Shaping a minibinder against a phage structural protein

A tyrosine on a loop of the target meets both a strand and a helix of the starting binder. It stands beside a patch of strands rich in serine and glycine, bordered by acidic side chains. The target is a virion structural protein from an unclassified member of the Caudoviricetes, and the binder has 73 residues. All structures and binding effects described here come from computer prediction, with nothing measured at the bench.

Target sequence: MYFGNFENEQDVISEFGLTNGELDNATILFAWYEYEDYSGSAFVLFERDGKYYEVHGSHCSCYGLSPGSGGDNQWDPEECSVESLKKTTQNSYYLHGVRPAWEKFLASLDEQVKS

Starting binder sequence: GKRYIYFILEYEHKGELYEIREEVEVEEDGDPVEVVRKDFDKIYEELINLGVSKKSMMDVIHQFNEVIKELRQ

Here is the predicted structure of the unmutated complex.
């Protein structure tokens, strides 16, 4: 599921500047990139080897989620769970633009994990 | 005359909630988006330097994008 400035997996790859196979054997489950002028925030949830990973990025420059001046990109996956996602995203502002879709997806994921 | 743009940004840092209250002066013929953006760029860098978490920075960005959208209406 892709939202905002992410329309597909390739958009995630290009925006984060992923050139080292960071999504090899991974399945993107939910991707949201809110971008206005030069500032944005990005949230990606993916699954790899039976585990869930979340990625958070933000920027206040036209270089976006990947630096134009030689720094590292913002791709820093952290392992998470459905339960941790419920707690950490309950009141997040950055999901406001996709809140109904996120809640529906999370509920579906929760049901899948319990079954 | 001069215009003043007011906005509030909320963020969490080390388990505490903070509020940033900004008053930005814009010249009568000035572009309010451009001036407010300059002010926010400074704030963003200050929060990065303070070590504010990625999740909190995303919340700050969302709130600022809402400010920009309102200025363009």
């Amino acid at each position: 599921m892709y939202f905002g400035n992410f329309e597909n997996e390739q958009d995630v790859i290009s925006e984060f500047g992923l050139t080292n196979g960071e999504l090899d054997n991974a399945t993107i489950l939910f991707a949201w990139y809110e971008y206005e002028d030069y500032s944005g925030s990005a949230f990606v949830l993916f699954e790899r080897d039976g585990k869930y990973y979340e990625v958070h990025g933000s920027h206040c420059s036209c270089y976006g989620l990947s630096p134009g001046s030689g720094g590292d990109n913002q791709w820093d996956p952290e392992e998470c769970s459905v339960e941790s996602l419920k707690k950490t995203t309950q009141n997040s502002y950055y999901l406001h633009g996709v809140r109904p879709a996120w809640e529906k997806f999370l509920a579906s994921l929760d049901e899948q994990v319990k079954s | 005359g001069k215009r003043y743009i007011y906005f509030i940004l909320e963020y969490e840092h080390k388990g505490e909630l903070y509020e940033i209250r900004e008053e930005v002066e814009v010249e009568e013929d000035g572009d309010p988006v451009e001036v407010v953006r300059k002010d926010f760029d400074k704030i963003y860098e200050e929060l990065i330097n303070l070590g504010v978490s990625k999740k909190s920075m995303m919340d700050v960005i969302h709130q600022f994008n809402e400010v920009i959208k309102e200025l363009r209406q």

The tyrosine is the target's Y93. The binder's second helix supplies most of the interface, running from the target's H56 past Y93 to E36, while its first helix reaches the target's D37, Y38 and C60. Each design makes one mutation in the incumbent, the best binder so far, and is compared with it.

How does K69F alter the way the binder recognises the target? Predicted recognition worsens. The binder's K69, late in the second helix, lies against the target's E36, and with phenylalanine there the complex cannot be modelled reliably. An acidic neighbourhood probably suits a flexible, positive side chain better than an uncharged ring.

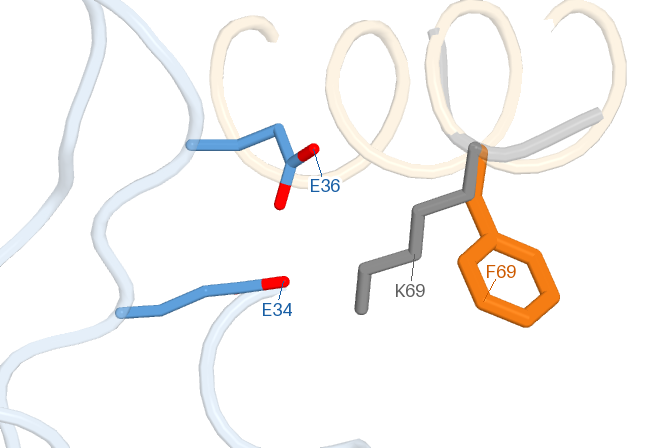
K69F is overlaid on the earlier design's pose near target E34 and E36, with the old side chain gray, the new one orange and target residues blue. Each close-up shows one of several predicted models, with close polar atoms joined by dashes; the text counts only contacts that most of the models share.

Does K54P impair binding to the target? Yes, binding is predicted to suffer. Early in the second helix, the binder's K54 rests on the target's H56 and hydrogen bonds to the backbone of Q74. The proline variant has no dependable placement. Proline cannot donate that bond and also constrains the backbone, either of which could matter.

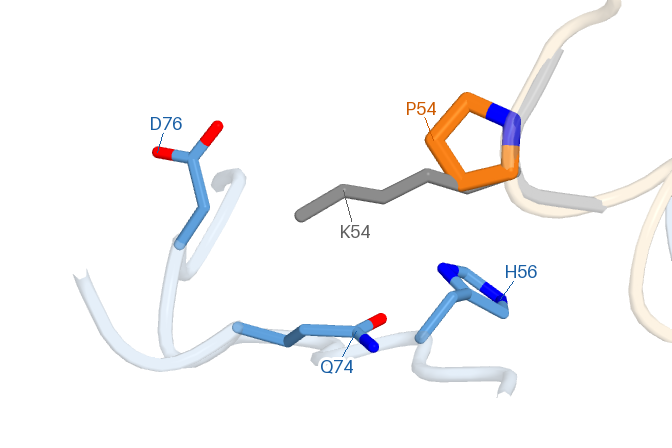
K54P is overlaid on the earlier design's pose beside target H56, Q74 and D76.

What is the expected affinity change for the K55R variant? An increase. Like the lysine before it, this second-helix arginine forms a salt bridge with the target's E54 and leans on H56, but it also reaches the target's T88. Its longer, broader tip seems to add packing while preserving the charge pair. K55R is carried forward.

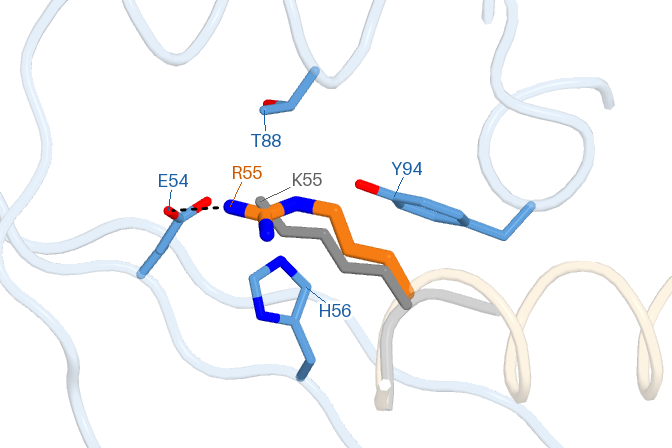
K55R is shown with target E54, H56, T88 and Y94.

Does the K54E variant gain or lose affinity compared with the incumbent? It is predicted to lose a great deal. In the incumbent, the binder's K54 touches the target's H56 and forms a salt bridge with D76. Glutamate leaves no trustworthy bound arrangement, plausibly because it turns attraction to that aspartate into repulsion.

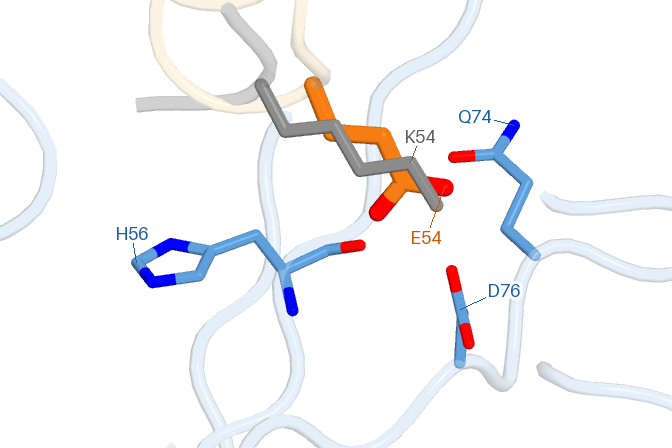
K54E is shown with target H56, Q74 and D76.

Is the K54N variant predicted to be the better binder? No, it is predicted to be worse, and how it would dock is uncertain. Asparagine is polar but lacks the reach and charge that lysine offers the target's H56 and D76. Both neutral replacements hurt and the acidic one hurts more, which suggests that positive charge matters here.

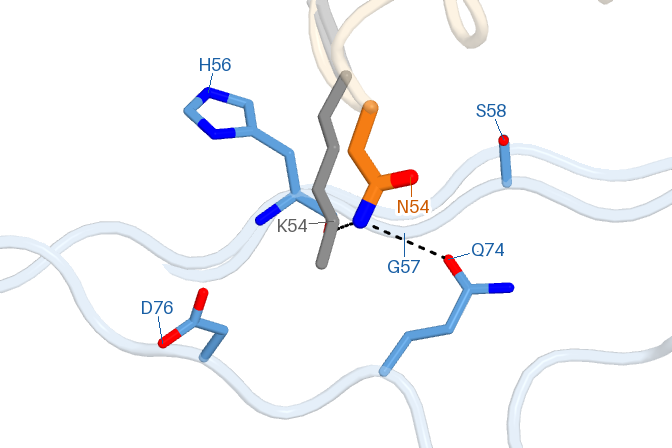
K54N is shown with target H56, G57, S58, Q74 and D76.

How does M58V change recognition of the target? Modelled recognition becomes far worse. The binder's M58 extends from the second helix over the target's S41, H56, G57 and Y94, whereas the valine variant yields no convincing complex. Valine branches right beside the backbone, so it may crowd this surface or sit poorly in the helix.

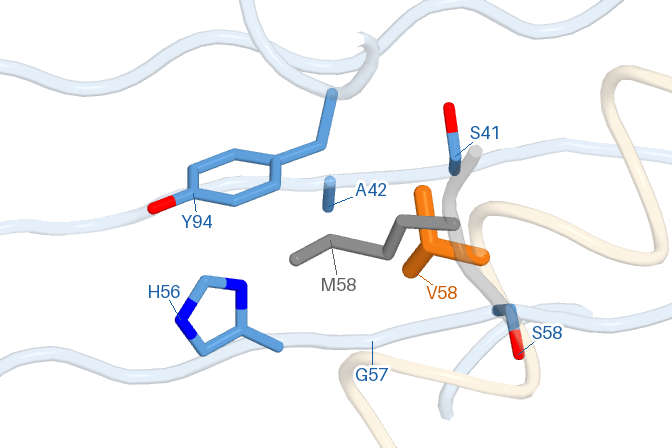
M58V is shown with target S41, A42, H56, G57, S58 and Y94.

Does R55D impair binding? Yes, and the predicted damage is large. The binder's R55 pairs with the target's E54 and lies against H56 and T88; with aspartate, the binder's position is unresolved. A short acid facing a glutamate probably sacrifices both the attraction and the packing that lysine or arginine can provide.

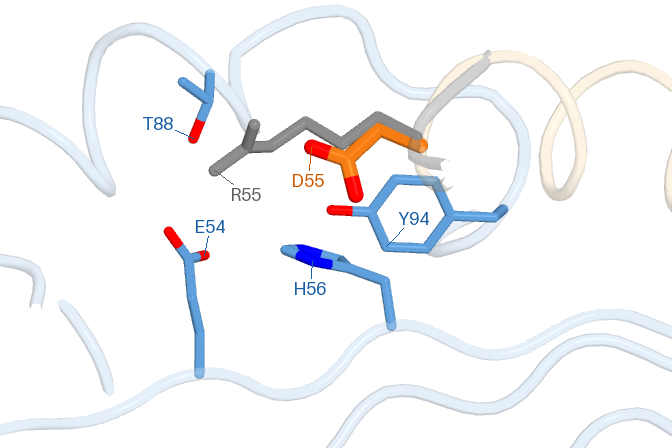
R55D is overlaid on the earlier design's pose near target E54, H56, T88 and Y94.

What affinity change is expected from D59N? A decrease. At this second-helix position, both aspartate and asparagine hydrogen bond to the backbone of the target's Y93 and Y94 and touch Y93, so the local contacts do not explain the result. Farther off, the binder's R37 loses its bond to the target's E36 backbone. One possibility is that a charged carboxylate accepts hydrogen bonds from the tyrosine loop more strongly than a neutral amide.

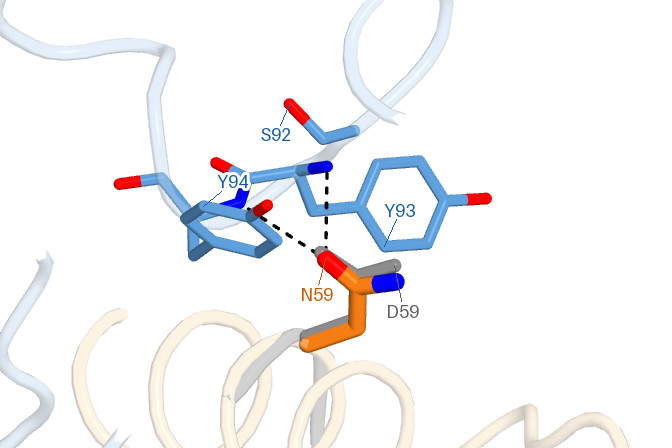
D59N is shown with target S92, Y93 and Y94.

Does the M58A variant gain or lose affinity against the incumbent? It gains predicted affinity. Alanine gives up methionine's contacts with the target's S41, H56 and G57, keeping only Y94. The binder's I61 now meets the target's S58, while its R37 loses the bond to the E36 backbone. A small, helix-friendly residue may let the helix settle more comfortably. Since valine fares much worse than either methionine or alanine, avoiding a branch near the backbone seems more important than size alone. M58A joins K55R in the incumbent.

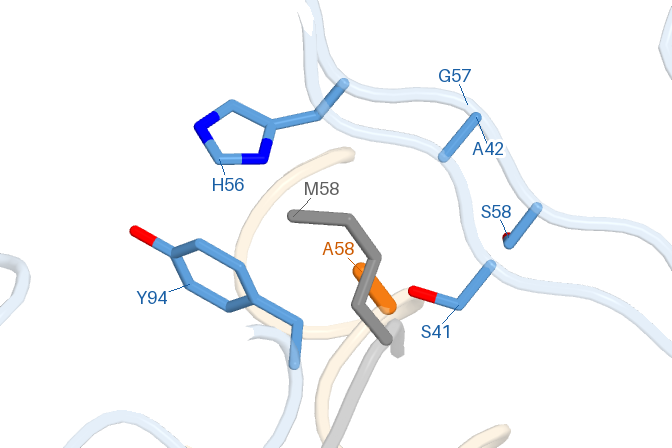
M58A is shown with target S41, A42, H56, G57, S58 and Y94.

Is R37S predicted to make a better binder? No, the two are predicted to be comparable. On the first helix, serine keeps arginine's contact with the target's Y38 but gives up the salt bridge to D37. The binder's V33 now touches Y38, and its D41 touches the target's C60 and bonds to the S61 backbone. Meanwhile, binder K54 no longer packs against target D76, nor binder I61 against target S58. These shifts may cancel out, and the incumbent retains R37.

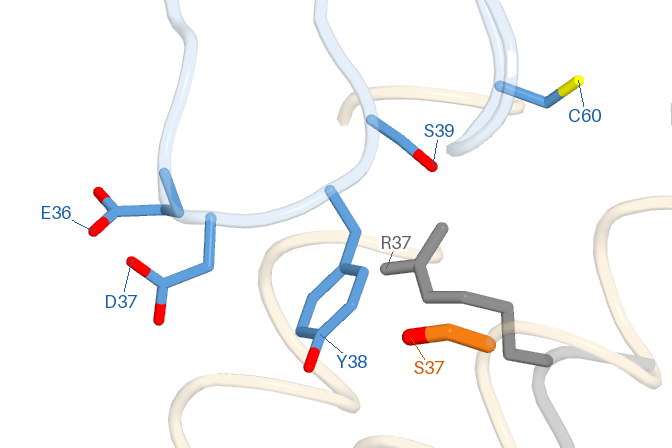
R37S is shown with target E36, D37, Y38, S39 and C60.

How does H62Y affect recognition of the target? Predicted recognition improves. In the middle of the second helix, tyrosine keeps histidine's contacts with the target's Y93 and H96, although the hydrogen bond to E34 disappears. Elsewhere, the binder's D59 gains contact with the target's Y94, and its R37 and N65 bond to the target's backbone at E36 and S39, respectively. The benefit may come from better seating of the whole binder more than from the ring itself. H62Y is kept.

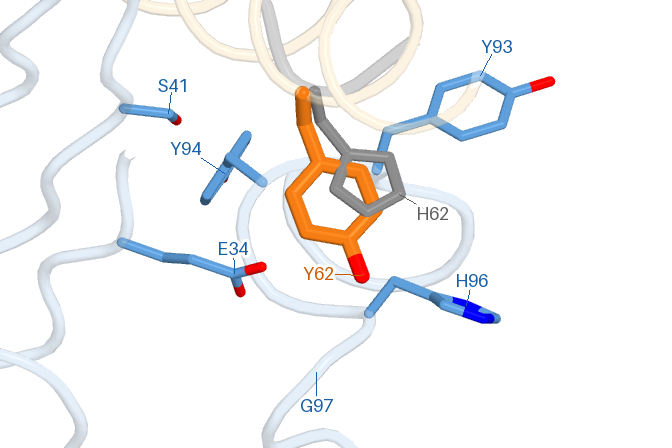
H62Y is shown with target E34, S41, Y93, Y94, H96 and G97.

Does D59Y weaken binding? Yes, according to the prediction. Tyrosine still touches the target's Y93 but loses aspartate's hydrogen bonds to the Y93 and Y94 backbone. The binder's E10, Y62 and Q63 all let go of Y93, and Y62 picks up the target's W32 and G97. The bulky ring appears to disturb the grip on this loop. Like asparagine, it also lacks the carboxylate that seems to suit the site.

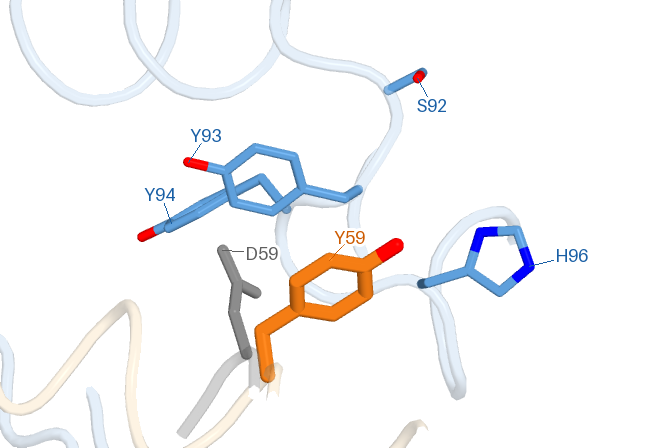
D59Y is shown with target S92, Y93, Y94 and H96.

What is the expected effect of F40W on affinity? A large decrease. The binder's F40, on the first helix, sits against the target's C60, and the tryptophan variant cannot be placed with any assurance. The larger double ring may not fit there, or may upset the binder's own packing.

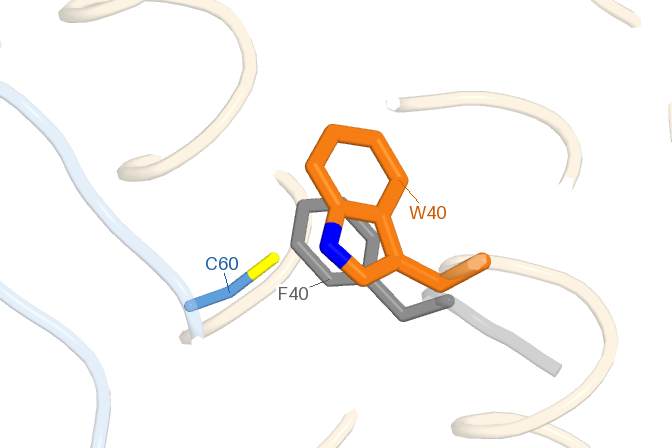
F40W is shown with target C60.

Does the I61V variant gain or lose affinity relative to the incumbent? The prediction is a gain. Valine preserves this second-helix position's contacts with the target's S39, G40 and S58 and drops the one with S41. The binder's Y44 also comes to rest on the target's S58. Removing one carbon may let the helix lie more snugly on these small residues. I61V enters the incumbent.

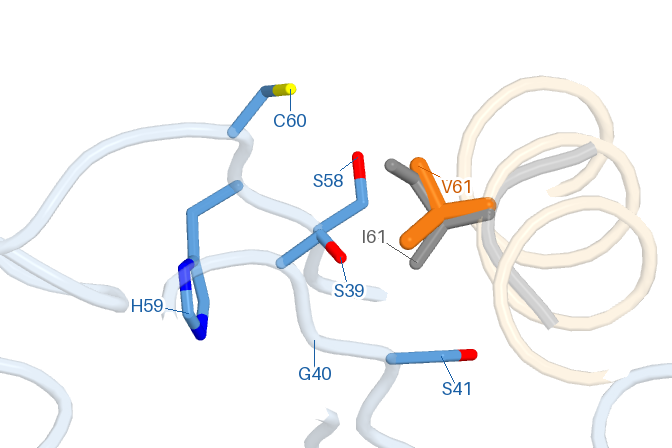
I61V is shown with target S39, G40, S41, S58, H59 and C60.

Is the F64M variant predicted to bind better? No, it is predicted to be far worse. On the second helix, phenylalanine only grazes the target's S39, and methionine only grazes C60. The binder's E10 and Y62 gain packing on the target's Y93 and E34, respectively, but its F40 leaves C60 and its R37 loses the E36 backbone bond. With so little direct contact, F64 probably acts within the binder, supporting the first helix in its binding position.

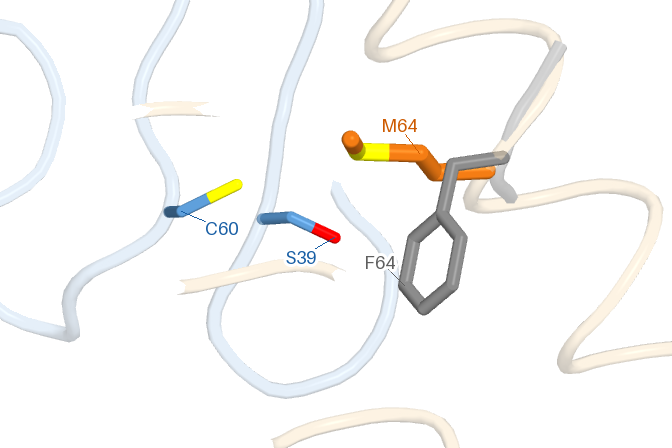
F64M is shown with target S39 and C60.

How does Y62S alter recognition of the target? Predicted recognition is essentially unchanged. In the incumbent, the binder's Y62 lies against the target's Y93, Y94 and H96 and bonds to the G97 backbone. Serine keeps the Y93 contact and instead hydrogen bonds to the target's E34 and the Y93 backbone, while binder N65 stops packing on target S39. New polar bonds apparently offset the lost packing, so a ring is not essential. The incumbent keeps Y62.

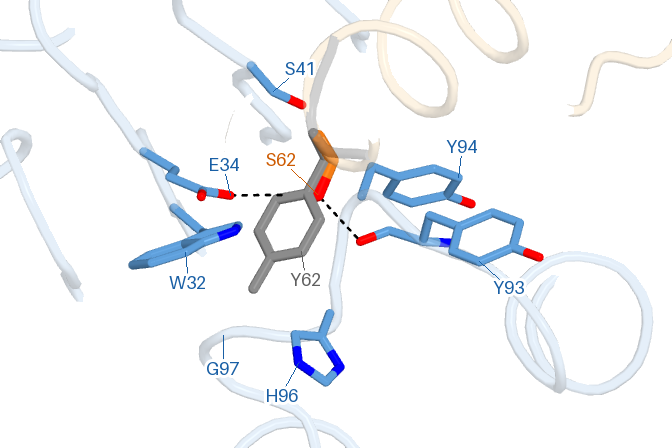
Y62S is shown with target W32, E34, S41, Y93, Y94, H96 and G97.

The best design overall combines K55R, M58A, I61V and H62Y. It is predicted to bind far better than the starting binder, and its interface is modelled with confidence.

Final binder sequence: GKRYIYFILEYEHKGELYEIREEVEVEEDGDPVEVVRKDFDKIYEELINLGVSKRSMADVVYQFNEVIKELRQ

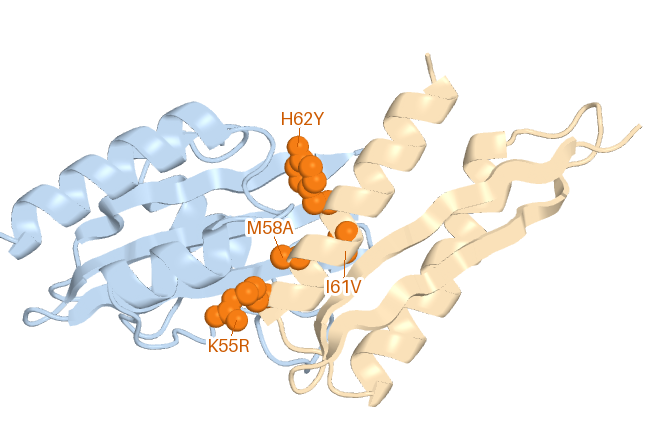
The final complex is shown with the target pale blue, the binder pale orange and the side chains that differ from the start as orange spheres.

What, then, does this target want from a binder? The predictions favor long, positive side chains early in the second helix: lysine at binder position 54, near the target's D76, and arginine at 55, paired with the target's E54. Acids at either position are especially costly. At the helix's other end, they favor lysine over phenylalanine at 69, facing the target's E34 and E36.

In the middle of that helix, they favor alanine at binder position 58 and valine at 61, compact residues against the target's serine- and glycine-rich strands. Valine at 58 is one to avoid. The target's tyrosine loop is best served by aspartate at binder position 59, bonded to its backbone, while 62 accepts either tyrosine or serine.

The predictions also favor keeping phenylalanine at binder positions 40 and 64, where tryptophan and methionine, respectively, fare much worse. Position 37 tolerates serine in place of arginine. Binder E10, Y44, Q63, N65, I68 and R72 also contact the target in the final model, but none is varied, so their preferences remain open.